Reshaping a nanobody against a Bacillus DUF2691 protein

The target, a DUF2691 domain-containing protein from Bacillus: MIRGMTFEIPNEYGRFLFEILLALKASSFEWMIAGEEGYFIENGELGRELFPENKMVMAGGDLMLYLSPYTCYLIFADLKAFPKGKAADDIRTYKDFLKSDCQIAILIVDSSYTAVYCKDRERTERLYRFCRERFSNAEYIKDENDRNELAVW

The starting binder, a 123-residue nanobody: QVQLQESGGGLVQPGGSLRLSCAASGDVLYIYDAGWYRQAPGHQRELVAVKLLANRTKYTESVKGRFTISRDNARKMVYLQMNSLKPEDTAVYYCNALIRKLVPGSRKKYLYWGQGTQVTVSS

This is the structural model for those sequences.
Amino acid sequence: MIRGMTFEIPNEYGRFLFEILLALKASSFEWMIAGEEGYFIENGELGRELFPENKMVMAGGDLMLYLSPYTCYLIFADLKAFPKGKAADDIRTYKDFLKSDCQIAILIVDSSYTAVYCKDRERTERLYRFCRERFSNAEYIKDENDRNELAVW
Amino acid sequence: QVQLQESGGGLVQPGGSLRLSCAASGDVLYIYDAGWYRQAPGHQRELVAVKLLANRTKYTESVKGRFTISRDNARKMVYLQMNSLKPEDTAVYYCNALIRKLVPGSRKKYLYWGQGTQVTVSS
């Protein structure tokens, strides 16, 4: 069974998180943002922090508007999508993910290595096709090859 | 207690190669900017190479094309591959790195230096 995918975003300034969220059509979810370190790029340099609090909850539409105007640099990212009003910060394993209301988990480490877990098959296939064209080394996460870690920290 | 430790120095003939390693130990969450510096007897310490975020690098002119800096955050290592070595590359080589420690809620970064490793290039 397919759980999601891994791929590599470029280790560069860019809009990669925004692109991922857009491909997932993720604006209807409420997003828990935890364990993150990233920066807006201002005048060609690292600027203010993308998410200055250790844990934040944002409506998906607000998150998309927040990210859309600016180029960013991501070092760590831990974003989890929930139905409205259901956001929680207790998803650490695939077992936790399956038992929860969480629908999507986006994990970025070391400015490049990205994992996305998604319960909805149509969203998963849409993102996979996008990543095959846009990013490097896109591969499915399956029951037999998963490391089962869904937290960045 | 975060510490940096260099290794891989030694004696090599002109034209030879060495790979220096810099291991970060202790409560290290992430290595940001990292660099290699060298100091020959009677000279000031000089920059050799630096690895910045977003895959950016800088090299002093005399080593461009011969030396390559790299960083591996999975292993908490910084490397300097030194090819086509010349007698003027003889020096003690030091690494430094800007490191975020494993402290909850803190994004503070601290600069650490290693103790140095001797590189000697002679026939």

Numbering runs sequentially along each chain, without an antibody scheme. The target site includes a strand surface bearing Tyr73, Ile75 and Phe76, with Asp110 and Trp153 on nearby loops. The binder's first two binding loops, CDR1 and CDR2, cover this surface and reach the target's Asn11 and Tyr13, while CDR3 faces the acidic Glu36, Glu37 and Glu49. All structures and binding outcomes here are computed, not measured. Replacements are always in the binder, and the residues they contact belong to the target.

Round 1 changes leucine 29 to tryptophan in CDR1 and leucine 102 to arginine in CDR3. Leu29 only grazes Trp153, and Leu102 has no stable contact. The pair is predicted to strengthen the interaction, and it becomes the current lead. Trp29 rests against Phe76 and Trp153, while Arg102 stays unengaged. The larger ring probably fills out this aromatic patch, apparently outweighing two losses in the binder's CDR3: Arg107's salt bridge to Glu36 and Lys109's hydrogen bond to Tyr39.

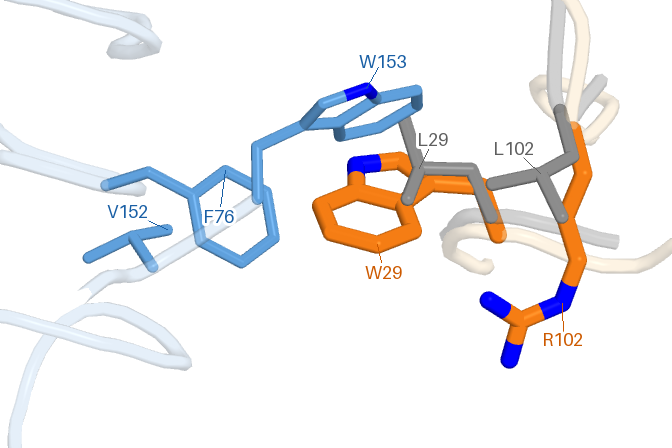
Leucine 29 to tryptophan and leucine 102 to arginine, with old side chains gray, new ones orange, and the target's Phe76, Val152 and Trp153 blue. These views use one predicted model apiece and draw its polar contacts as dashes; some don't hold up in repeat predictions, and the text doesn't count them.

Round 2 tries arginine 56 to threonine in CDR2 and glycine 105 to lysine in CDR3. Arg56 brushes Tyr13, and Gly105 brushes the target's Asn54. This binder is expected to stick worse than the current lead. Lys105 now leans on Asn54, but Thr56 loses touch with the target. Threonine may be too short, or the loop may miss glycine's flexibility.

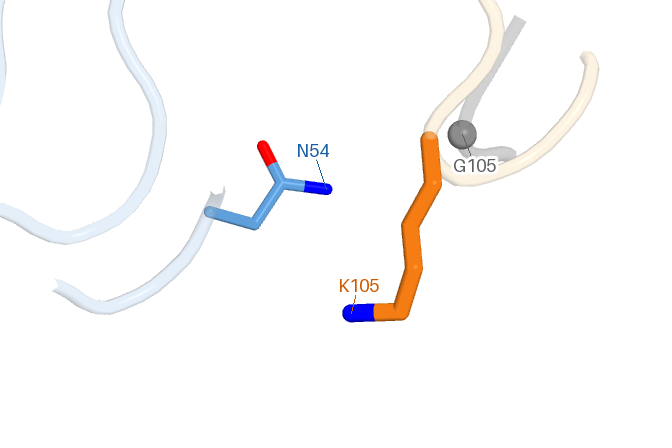
Glycine 105 to lysine beside the target's Asn54.

Round 3 combines tyrosine 32 to aspartate, alanine 54 to threonine and glycine 105 to leucine. Tyr32, in CDR1, lies against Ile75 and Glu37, hydrogen-bonding to the latter. Ala54, in CDR2, nestles against Tyr13 and Tyr73, with a backbone hydrogen bond to Tyr73, and Gly105 skims Asn54. Predicted binding shows a large loss, and no reliable complex emerges. Aspartate could repel Glu37 and threonine could crowd the tyrosines, but neither can be singled out.

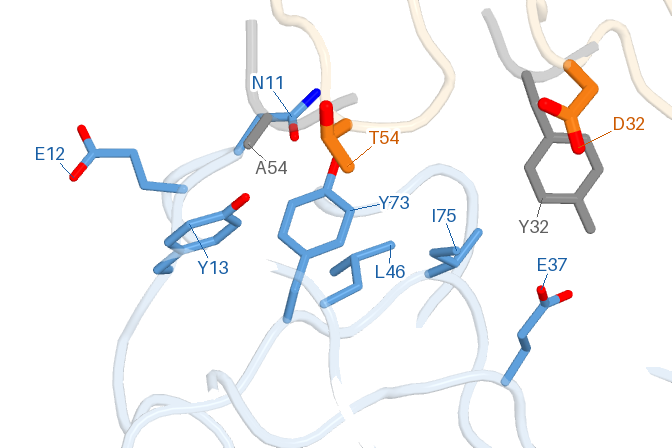
Alanine 54 to threonine and tyrosine 32 to aspartate, with the target's Tyr13, Glu37, Tyr73 and Ile75.

Round 4 changes tyrosine 30 to leucine in CDR1 and leucine 53 to arginine in CDR2. Tyr30 sits against Ile75, Phe76 and Asp110 and hydrogen-bonds to that aspartate, while Leu53 rests on Tyr73. These replacements are predicted to weaken the interaction greatly, leaving the binder's placement uncertain. Leucine cannot supply tyrosine's hydrogen bond, and arginine brings charge to a hydrophobic contact, so either could contribute.

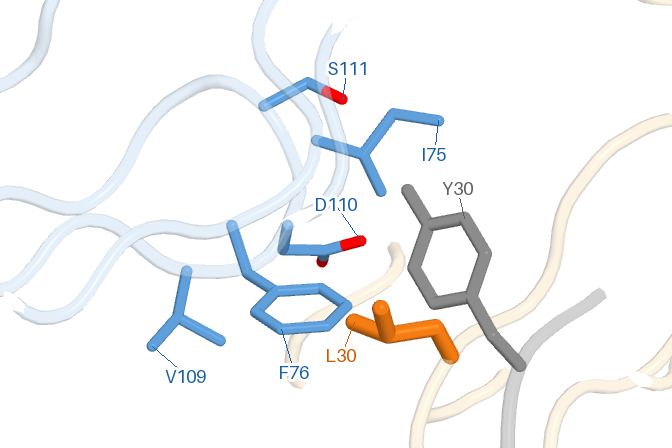
Tyrosine 30 to leucine near the target's Ile75, Phe76 and Asp110.

Round 5 makes two CDR3 replacements, proline 104 to arginine and leucine 111 to aspartate. Neither original residue holds a lasting contact. The resulting binder is predicted to stick better and becomes the current lead, keeping Trp29 and Arg102. Neither new side chain engages the target consistently here, so the contacts do not explain the gain. A change in the loop's preferred shape is one possibility.

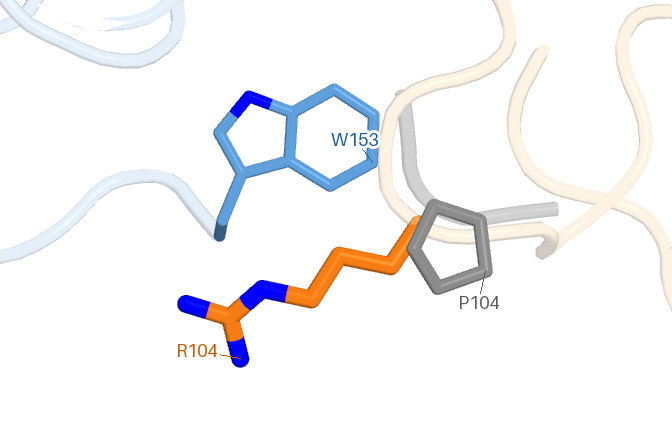
Proline 104 to arginine, shown with the target's Trp153.

Round 6 tries tyrosine 32 to asparagine, arginine 56 to lysine and lysine 108 to aspartate. Tyr32 contacts Glu37 and Ile75, Arg56 now hydrogen-bonds to Tyr13, and Lys108 in CDR3 is free of the target. Computed binding is about level with the current lead, which stays in place. Asn32 gives up the tyrosine's contacts, Asp108 makes none, and the binder's Arg104 comes near the like-charged target Arg92. Lys56 keeps the hydrogen bond and also lies against Tyr13. Gains and losses may cancel, but Tyr32 appears dispensable in this combination.

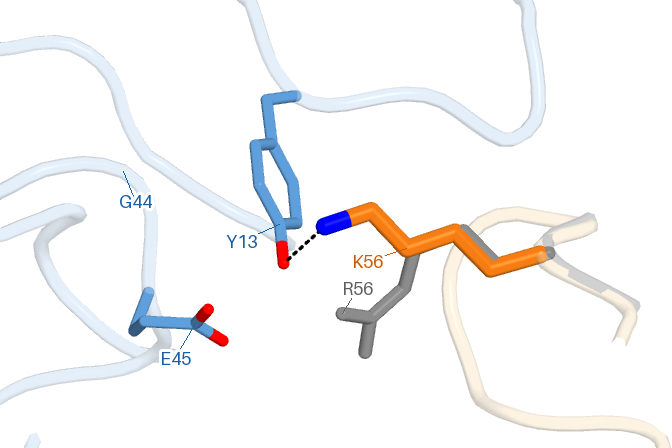
Arginine 56 to lysine beside the target's Tyr13, Gly44 and Glu45.

Round 7 changes asparagine 55 to leucine in CDR2 and arginine 100 to tryptophan in CDR3. Asn55 sits against Asn11, while Arg100 forms a salt bridge with Glu37 and touches Trp153. The pair is predicted to weaken binding severely, with no dependable bound arrangement. Losing a positive charge beside Glu37 is a plausible cause, as is placing a hydrophobic residue against polar Asn11.

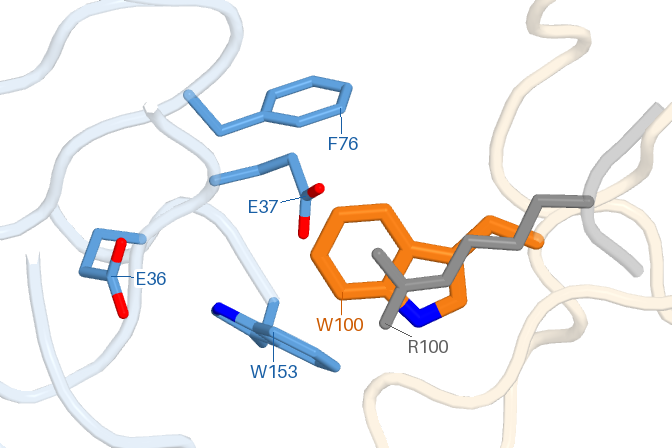
Arginine 100 to tryptophan, with the target's Glu36, Glu37, Phe76 and Trp153.

Round 8 pairs tyrosine 30 to histidine with lysine 109 to proline. Tyr30 spans Ile75, Phe76 and Asp110, and Lys109 in CDR3 forms a salt bridge with Glu37. This binder is expected to stick far worse than the current lead, and its position on the target is unresolved. Histidine may not match tyrosine's reach, while proline removes the charge and constrains the backbone.

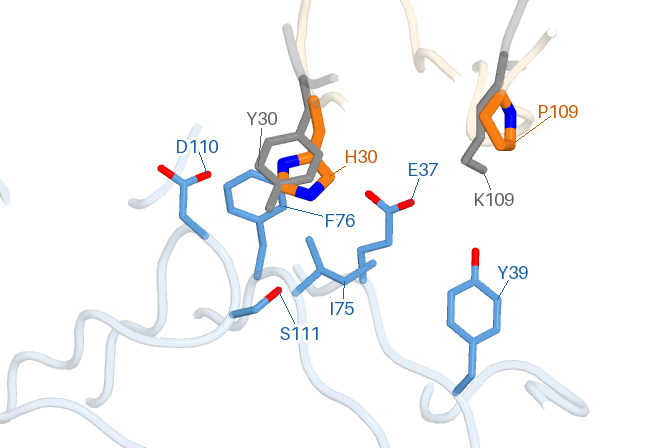
Tyrosine 30 to histidine and lysine 109 to proline, with the target's Glu37, Ile75, Phe76 and Asp110.

Round 9 changes leucine 53 to proline and, in CDR3, tyrosine 110 to alanine. Leu53 contacts Tyr73, whereas the binder's Tyr110 has no regular partner on the target. The result is a large predicted loss of binding. Yet Pro53 still meets Tyr73, Ala110 stays clear, and the binder's Ala54 even gains contact with Glu12. The contacts leave this loss unexplained, though either replacement might disturb the shape of its loop.

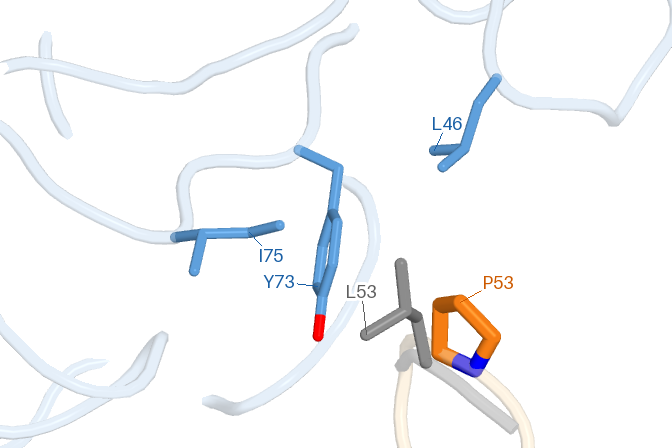
Leucine 53 to proline near the target's Leu46, Tyr73 and Ile75.

Round 10 brings together tyrosine 32 to isoleucine, leucine 53 to tryptophan and alanine 54 to isoleucine. Tyr32 touches Glu37 and Ile75, Leu53 and Ala54 both meet Tyr73, and Ala54 also reaches Tyr13. The set is predicted to weaken the interaction sharply and yields no trustworthy complex. Enlarging neighboring CDR2 residues may overfill the space at Tyr73, with the loss of Tyr32 perhaps adding to the cost.

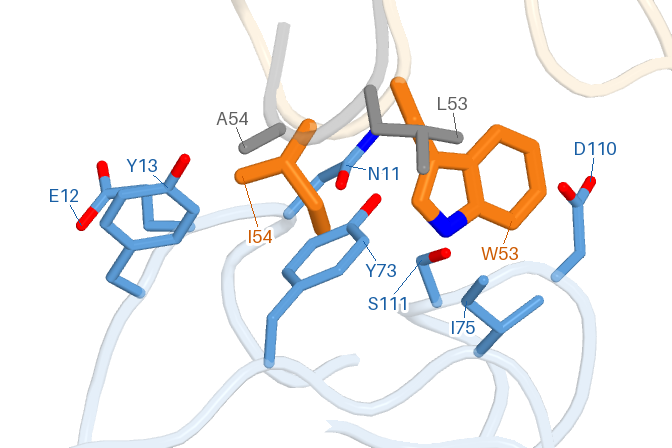
Alanine 54 to isoleucine and leucine 53 to tryptophan, laid onto the earlier design's pose near the target's Tyr13, Tyr73 and Ile75.

Round 11 tries tryptophan 29 to phenylalanine, asparagine 55 to aspartate and lysine 108 to glutamate. Trp29 now covers Val152 as well as Phe76 and Trp153, Asn55 meets Asn11, and Lys108 has no fixed contact. The variant is modelled to stick worse than the current lead. Phe29 keeps the aromatic partners but misses Val152, Asp55 only skims Asn11, and Glu108 is unengaged. Thinner packing and added negative charge against an acidic site could both matter.

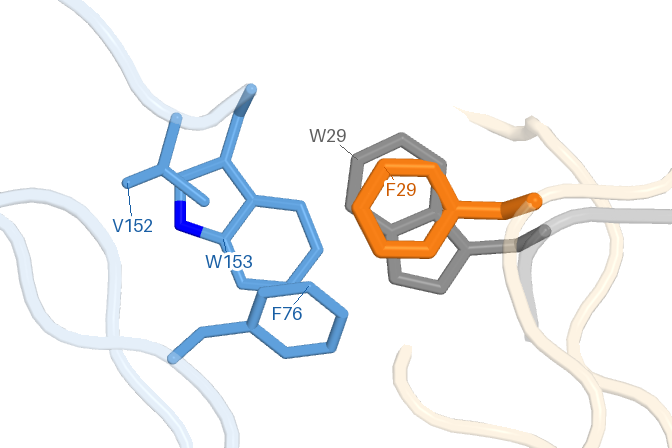
Tryptophan 29 to phenylalanine beside the target's Phe76, Val152 and Trp153.

Round 12 changes arginine 56 to lysine, lysine 101 to arginine and arginine 107 to lysine. Arg56 hydrogen-bonds to Tyr13, and Lys101 in CDR3 has no persistent contact. Arg107 forms a salt bridge with Glu49 and hydrogen-bonds to the backbone of Glu36. Predicted binding shows a gain, and all three replacements join the current lead. Lys107 preserves both interactions, Arg101 remains free, and Lys56 again adds packing against Tyr13 to its hydrogen bond. That closer fit, with every charge retained, may explain the gain, although Lys56 is not tested alone.

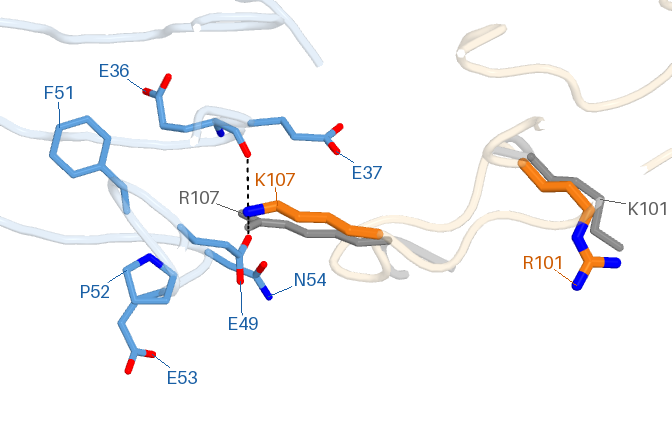
Arginine 107 to lysine and lysine 101 to arginine, with the target's Glu36, Glu37 and Glu49.

Round 13 changes alanine 54 to leucine and, in CDR3, valine 103 to methionine. Ala54 fits against Tyr13 and Tyr73, and Val103 lightly touches Trp153. The pair is predicted to weaken the interaction. Leu54 keeps alanine's contacts and adds Glu12, Met103 remains marginal, and the binder's Arg100 gains contact with Trp153. However, the binder's Asn55 loses Asn11 and its Lys56 loses Tyr13, suggesting that extra bulk at position 54 displaces its neighbors.

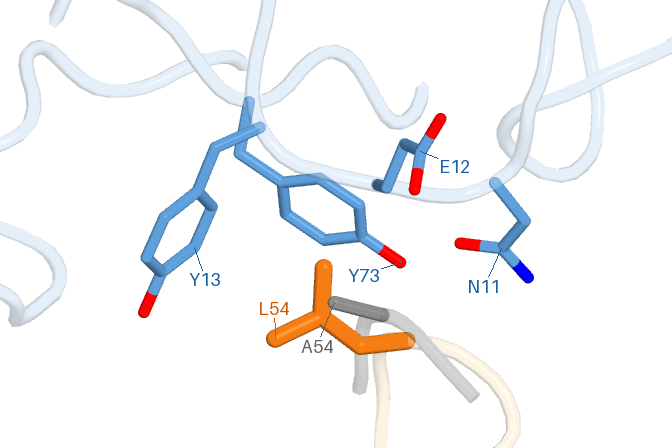
Alanine 54 to leucine among the target's Asn11, Glu12, Tyr13 and Tyr73.

Round 14 tries tryptophan 29 to lysine and tyrosine 30 to glutamine. Together these rings cover Ile75, Phe76, Asp110, Val152 and Trp153. The new binder is expected to stick much worse than the current lead. Lys29 still lies along Phe76 and Trp153 and hydrogen-bonds to the Val152 backbone, but Gln30 retains only Ile75. Elsewhere in the binder, Arg100 picks up Trp153 and Lys107 loses its bond to Glu36. Flexible polar chains seem poor substitutes for broad rings here.

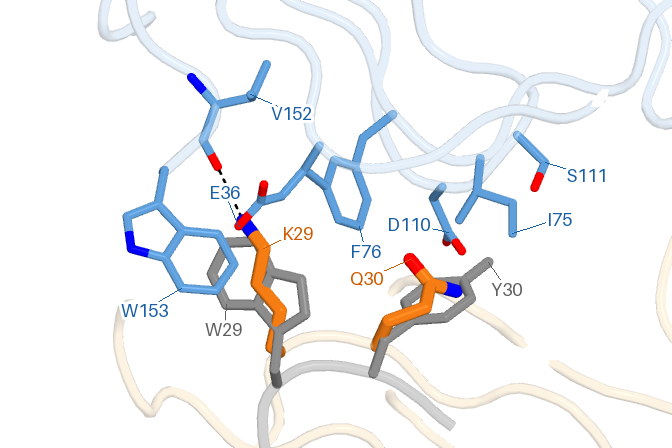
Tryptophan 29 to lysine and tyrosine 30 to glutamine, with the target's Ile75, Phe76, Asp110, Val152 and Trp153.

Round 15 combines tyrosine 32 to phenylalanine, glycine 105 to asparagine and lysine 109 to glycine. Tyr32 hydrogen-bonds to Glu37, Lys109 pairs with its charge, and Gly105 grazes Asn54. Computed binding shows a large loss. Phe32 still meets Glu37 and Ile75 but cannot hydrogen-bond, Asn105 remains peripheral, and Gly109 makes no contact. The binder's Arg104 also loses a contact it has with Trp153 in the current lead. Since round 6 tolerates losing Tyr32, the missing salt bridge is the likelier cause.

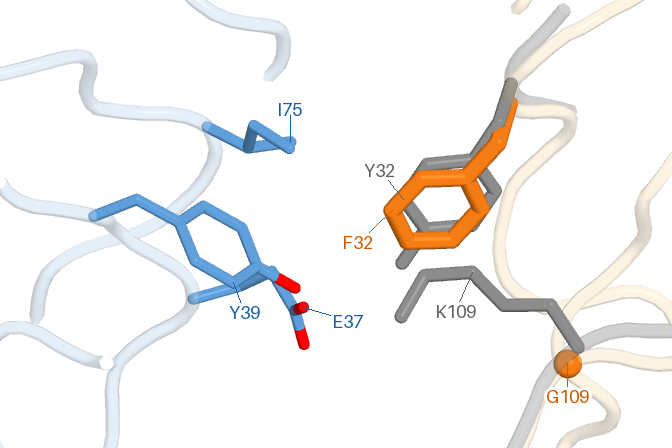
Tyrosine 32 to phenylalanine and lysine 109 to glycine, with the target's Glu37, Tyr39 and Ile75.

Round 16 changes tyrosine 30 to alanine, tyrosine 32 to serine and asparagine 55 to glutamine. The tyrosines share Ile75 and hydrogen-bond to Asp110 and Glu37 respectively, while Asn55 touches Asn11. These replacements are predicted to weaken binding greatly, and no convincing complex forms. Removing both rings probably strips too much surface from CDR1, and glutamine's part is unknown.

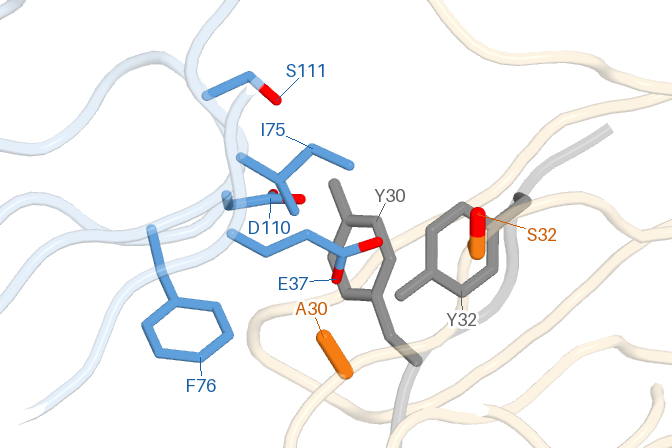
Tyrosine 30 to alanine and tyrosine 32 to serine, with the target's Glu37, Ile75, Phe76 and Asp110.

The best design overall comes from round 12 and carries Trp29, Lys56, Arg101, Arg102, Arg104, Lys107 and Asp111. It is predicted to bind far better than the starting nanobody, with a confidently modelled interface.

Its sequence: QVQLQESGGGLVQPGGSLRLSCAASGDVWYIYDAGWYRQAPGHQRELVAVKLLANKTKYTESVKGRFTISRDNARKMVYLQMNSLKPEDTAVYYCNALIRRRVRGSKKKYDYWGQGTQVTVSS

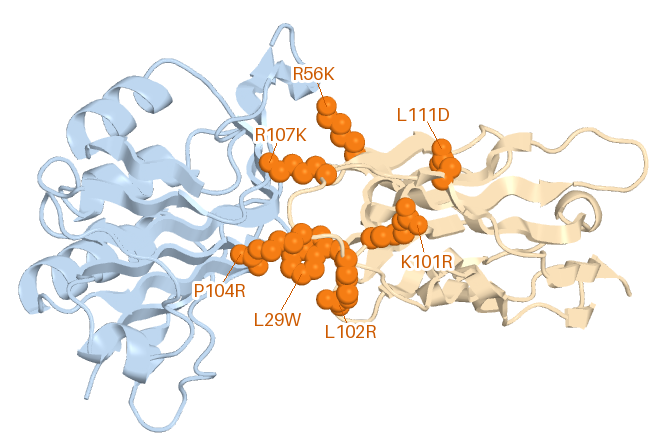
The whole complex, with the target pale blue, the binder pale orange, and side chains that differ from the start as orange spheres.

Because every round changes several residues, preferences at single positions remain inferences. In the binder's CDR1, the predictions favor tryptophan at 29 over the target's Phe76, Val152 and Trp153, and tyrosine at 30 to cover Ile75 and Phe76 while bonding to Asp110. Every variant lacking Tyr30 fares far worse. Tyrosine at 32 suits Glu37 and Ile75 but seems more negotiable.

In CDR2, they favor leucine at 53 against the target's Tyr73, a small alanine at 54, asparagine at 55 beside Asn11, and lysine at 56 along Tyr13. In CDR3, they favor positive side chains at 100 and 109 for the target's Glu37, and at 107 for Glu49. Arg104 adds contact with Trp153, and Gly105 is best left alone on present evidence. The changes to avoid are shrinking the rings at 29 and 30, adding bulk or proline around 53 and 54, and removing the charges that face the target's glutamates.